Minibinder design against a DUF4332 domain-containing protein

Target, a DUF4332 domain-containing protein from the Terrabacteria group: MVENDLAELKGIGPKHAEMLKSIGVDSIKELRHRNAAKLKEMIEGRHGKIVGMSEKTCQTWIDEAKSHAS

Starting minibinder, 92 residues: SKINILADKAFDFLQAAVNKAKNEAKKGGVSKKDAKEILKLAFDTGDEINELQVAGDIQGLKSSVLDTASKLSKYPVVKDLAKSITKAIKAI

The site comprised two stretches of the target: loop K10–G13 with helical P14, K15 and H16, and loop K49–S54 with helical K56, T57, T60 and E64. The binder faced it with helices 1 and 2. All structures and binding outcomes here were computed, and none was measured.

1. I92L left the ranking about level with the starting design. Neither isoleucine nor leucine at the binder's C-terminus made lasting contact with the target. Elsewhere, binder D12 and F43 stopped packing against target K15 and I50, respectively, at no evident cost. The starting design remained the current lead.

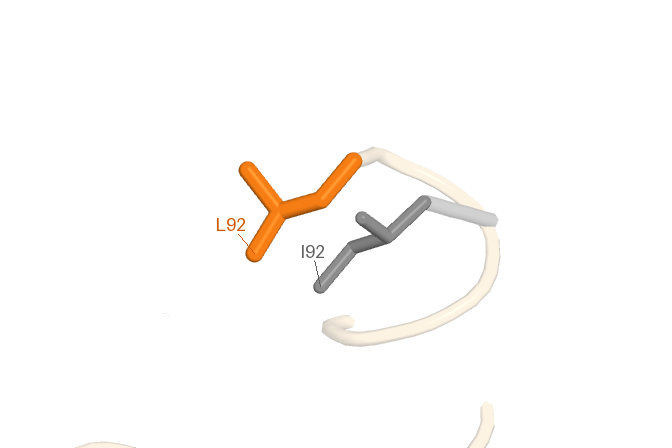
I92L, with the old side chain in gray and the new in orange; target residues, otherwise blue, were too distant to draw. The close-ups each come from a single predicted structure, whose polar contacts are dashed; the discussion ignores those that don't recur across predictions.

2. P76A made no appreciable difference to predicted affinity and was not kept. Alanine allows more backbone freedom than proline, but neither residue engaged the target from this binder loop.

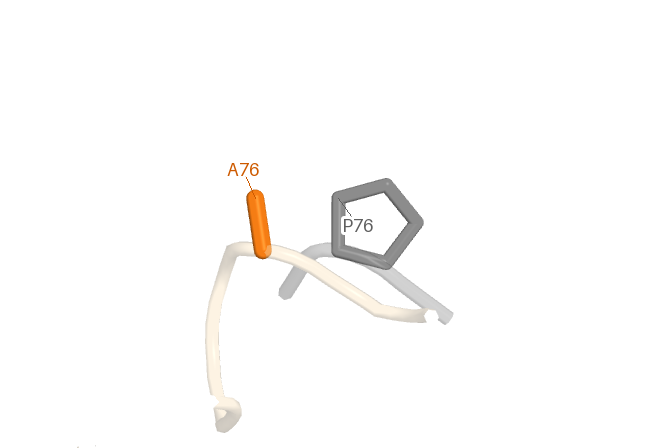
P76A, with no target residue near enough to show.

3. V54K ranked lower than the current lead. Valine on binder helix 2 had rested against target K10; lysine lay against target T60 instead, and the hydrogen bond from binder D47 to target S54 disappeared. Giving up the K10 contact while adding positive charge near that lysine may explain the loss.

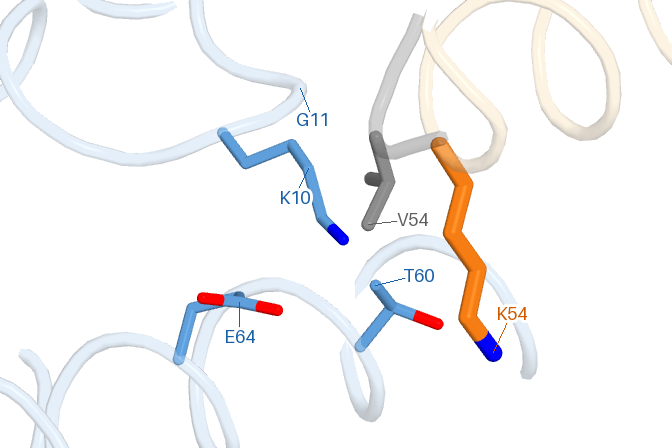
V54K with target K10, G11, T60 and E64.

4. With E51D, predicted affinity held steady, and the current lead stayed. Both acids formed a salt bridge from helix 2 to target K56, so the pairing apparently tolerated a shorter side chain. A new hydrogen bond from binder N4 to the backbone of target I12 brought no clear benefit.

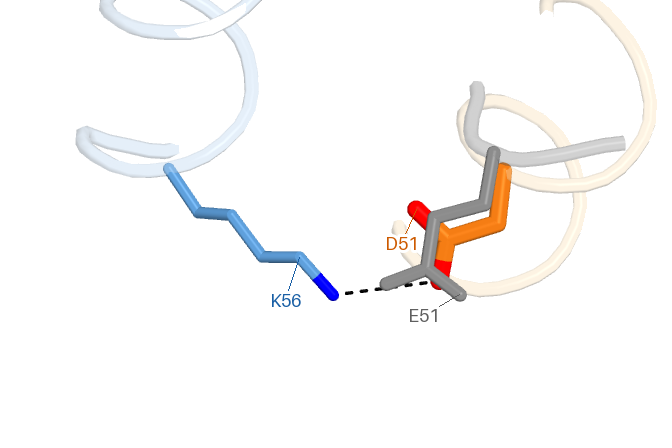
E51D beside target K56.

5. L14V was inferior by the score. This helix 1 position still touched target V51, as binder V18 now did, but binder F11 lost its packing against target V51 and G52, and binder D8 against target K15. The shorter, branched valine probably changed how the helix sat on the site.

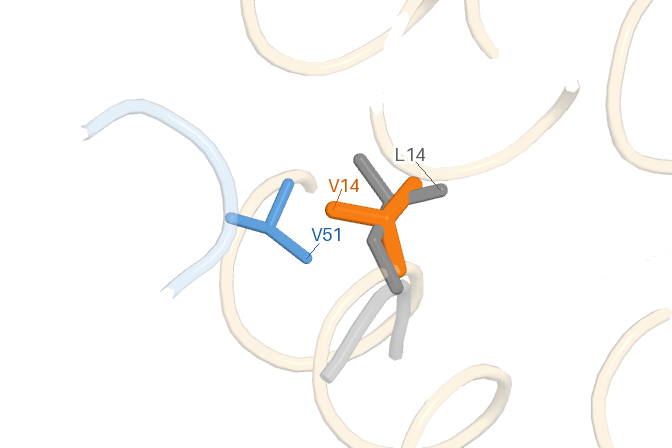
L14V beside target V51.

6. D8F brought a predicted loss. Aspartate on helix 1 had lain against target K15, whereas phenylalanine met target P14. A ring against proline was apparently a poor trade for a small acid beside a positive lysine.

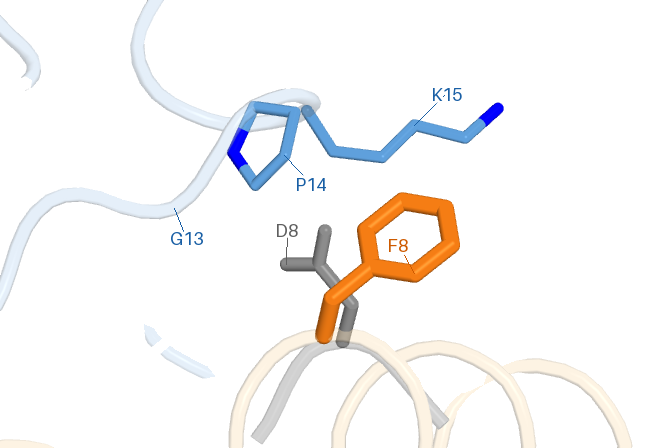
D8F with target G13, P14 and K15.

7. N50S scored on a par with the current lead and was not adopted. Asparagine on helix 2 had hydrogen-bonded to target T57 and the backbone of target G52, while serine kept only the packing against T57. Binder D47 also lost its bond to target S54, and binder V54 gained contact with target T60. The contacts did not explain why shedding these bonds cost so little.

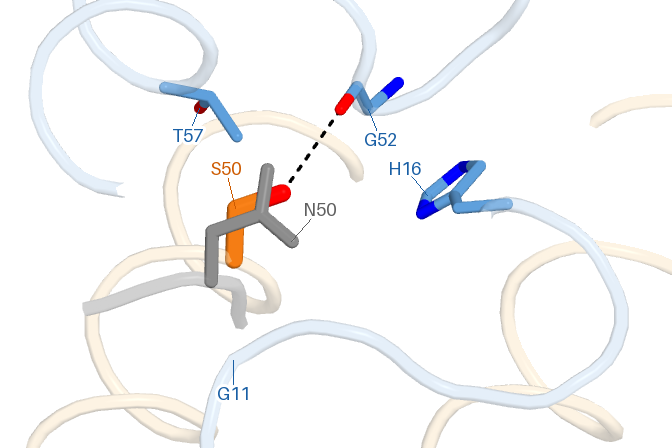
N50S with target G11, H16, G52 and T57.

8. Q53R increased predicted affinity, and this variant became the current lead. Glutamine on helix 2 had rested on target G11; the longer arginine donated a hydrogen bond to target H16. Packing also shifted elsewhere: binder N4 reached target P14, binder F11 exchanged target G52 for K15, and binder D12 and F43 lost some contact. The gain may have reflected this resettling as much as the new bond.

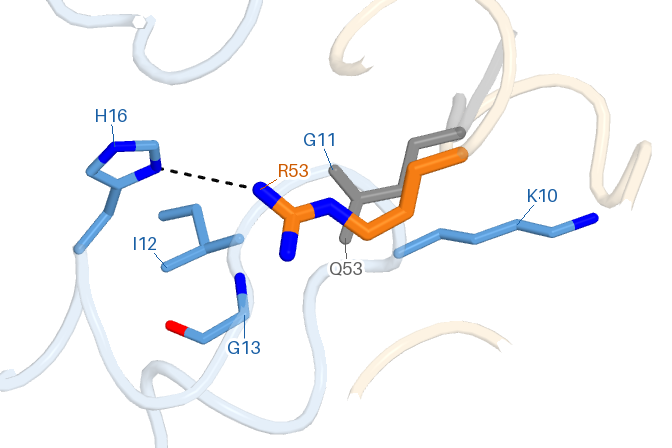
Q53R with target K10, G11, I12, G13 and H16.

9. S70K was neutral by the score and was not carried forward. Neither serine nor lysine on binder helix 3 had a persistent target partner.

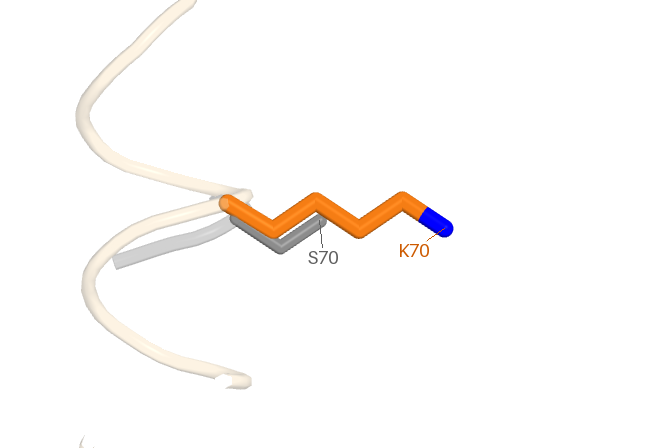
S70K, with no target residue within drawing range.

10. Q15D gave a predicted gain and joined Q53R in the current lead. Glutamine on helix 1 had touched target I50 and hydrogen-bonded to the target backbone at K49 and V51. Aspartate kept the V51 bond, packed against that residue and added a salt bridge to target K15, while binder F11 regained target G52. Charge pairing with K15 was the likeliest benefit.

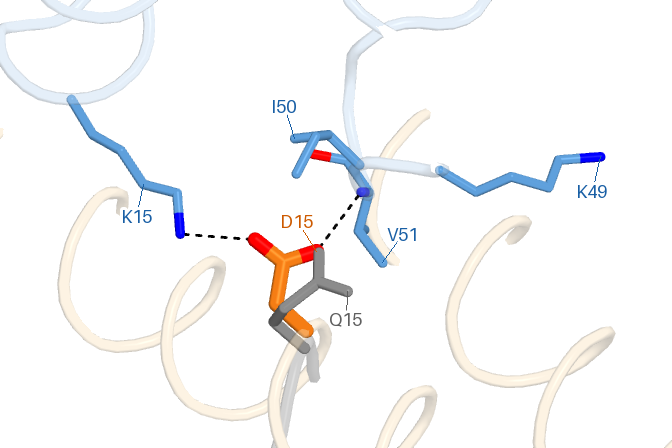
Q15D with target K15, K49, I50 and V51.

11. Predicted affinity decreased with R53L. In the current lead's model, arginine only grazed target K10–G13 and H16. Leucine settled on target G11, binder D8 gained target P14, and binder D47 lost its bond to target S54. A long polar side chain may suit this glycine-rich loop better than a hydrophobic one, although such light contacts left the reason uncertain.

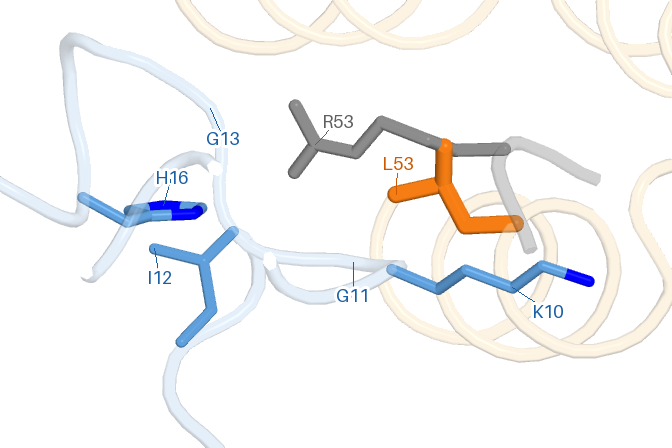
R53L with target K10, G11, I12, G13 and H16.

12. F43D ranked about equal to the current lead, which was retained. Phenylalanine on helix 2 had packed against target V51, whereas aspartate formed a salt bridge with target K49. Binder V18 also reached K49, and binder D47 hydrogen-bonded to target T57. These additions plausibly offset the lost hydrophobic contact.

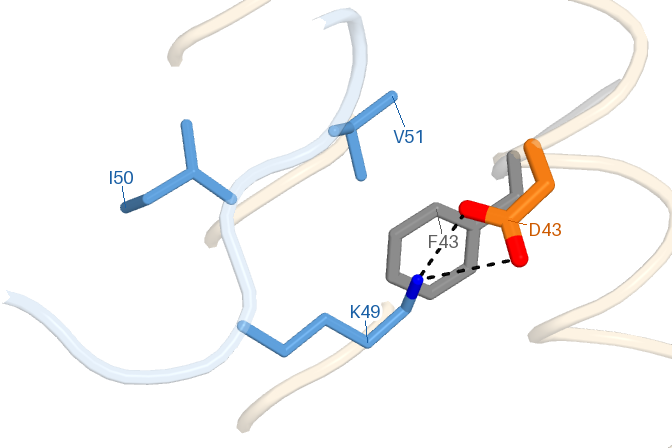
F43D with target K49, I50 and V51.

13. F11T caused a large predicted loss. The ring on helix 1 had spanned both stretches of the site, touching target K15, H16, V51 and G52. Threonine reached only V51, and binder D8 lost a hydrogen bond to the backbone of target K15. Although binder R53 gained contact with target G11, the small side chain probably left a central space unfilled.

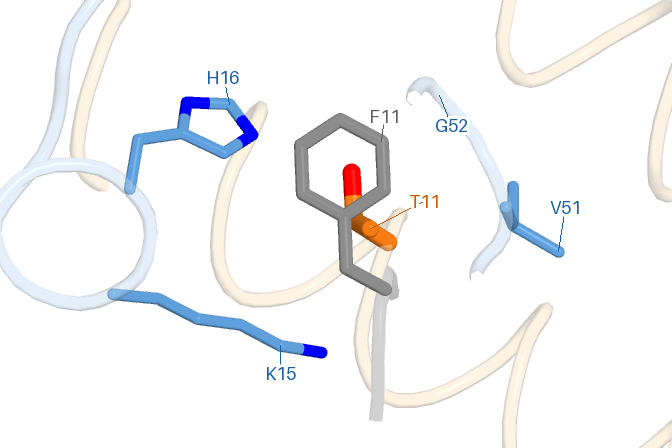
F11T with target K15, H16, V51 and G52.

14. F11L ranked lower than the current lead. Leucine preserved the contacts with target K15 and V51 but missed H16 and G52. The order of phenylalanine, then leucine, then threonine suggested that this position rewarded a broad hydrophobic surface.

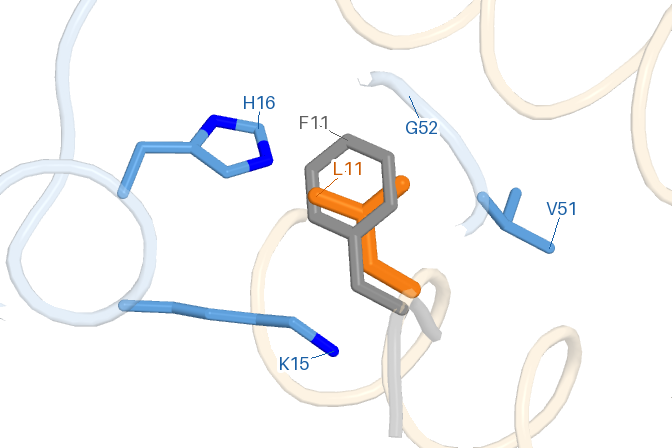
F11L with target K15, H16, V51 and G52.

15. G46R was far inferior by the score. Glycine on helix 2 had just brushed target V51 and G52, and the variant could not be placed reliably on the target. The helix probably passed too close to that loop to accommodate arginine.

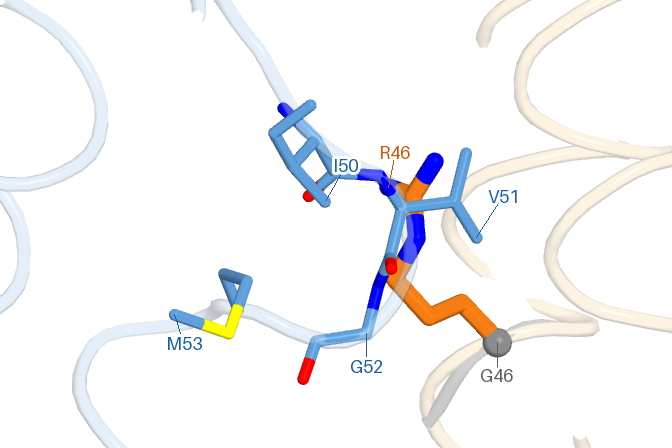
G46R overlaid on the earlier design's pose, with target I50, V51, G52 and M53.

16. With D47K, predicted affinity decreased sharply. Aspartate on helix 2 had hydrogen-bonded to target S54, and the variant yielded no trustworthy binding arrangement. That bond had vanished harmlessly in the N50S variant, so lysine's length or its positive charge near target K56 seemed a likelier cause.

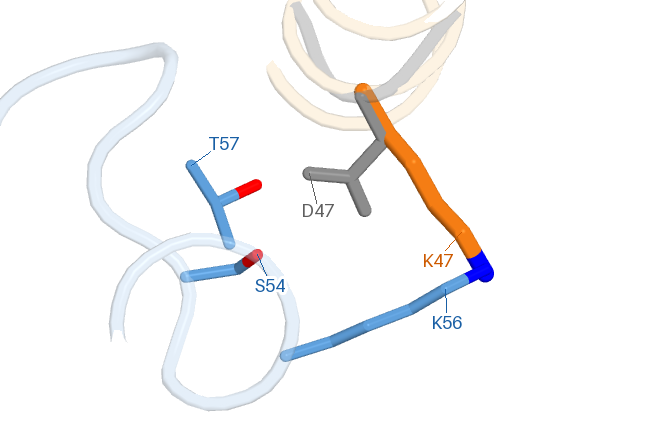
D47K superimposed on the earlier design's pose, with target S54, K56 and T57.

17. A42R ranked far lower. Alanine on helix 2 had made only glancing contact with target V51. The variant's position on the target was uncertain, but crowding was a reasonable inference: light contact by a small residue need not mean room for a large one.

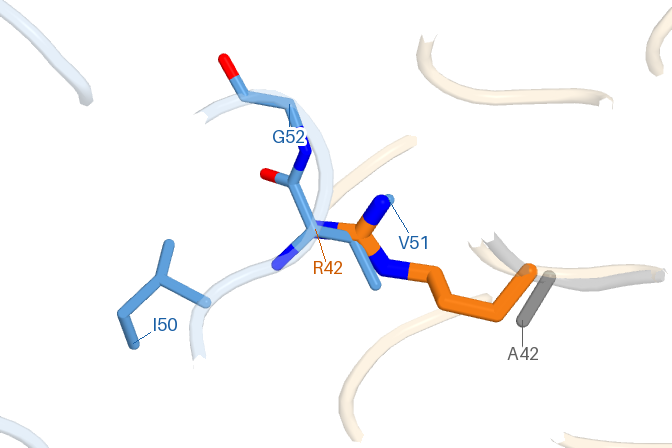
A42R placed on the earlier design's pose, with target I50, V51 and G52.

18. V54M was superior by the score and was kept. The binder backbone at this helix 2 position retained its hydrogen bond to target K10, while methionine added packing against target K10, G11, T60 and E64. Since the similarly long lysine had ranked lower in an earlier background, the benefit probably came from reach without charge.

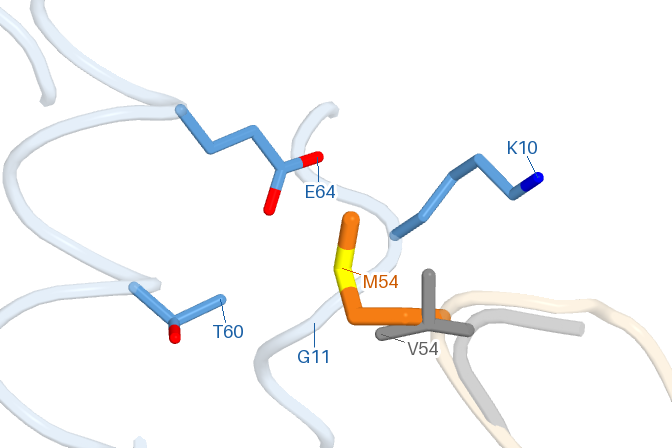
V54M with target K10, G11, T60 and E64.

The best design overall carried the replacements Q15D, Q53R and V54M. It ranked far higher than the start, and its interface was predicted with confidence.

Final sequence: SKINILADKAFDFLDAAVNKAKNEAKKGGVSKKDAKEILKLAFDTGDEINELRMAGDIQGLKSSVLDTASKLSKYPVVKDLAKSITKAIKAI

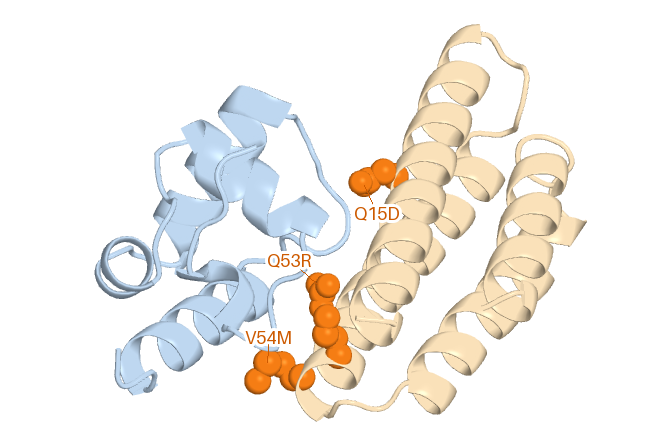
The final complex, with the target in pale blue, the binder in pale orange and the side chains changed by Q15D, Q53R and V54M as orange spheres.

On binder helix 1, the predictions favored aromatic F11 bridging target K15, H16, V51 and G52, with L14 against V51 and the acids D8, D12 and D15 around K15. On helix 2, they favored small residues at 42 and 46, aspartate at 47 facing target S54, arginine at 53 beside the target's K10–G13 loop, and long, uncharged methionine at 54. Binder F43, N50 and E51 also contacted the target but tolerated the replacements tried. The changes to avoid, by these predictions, were smaller side chains at binder positions 11 and 14, phenylalanine at 8, leucine at 53, and long positive residues at 42, 46, 47 or 54.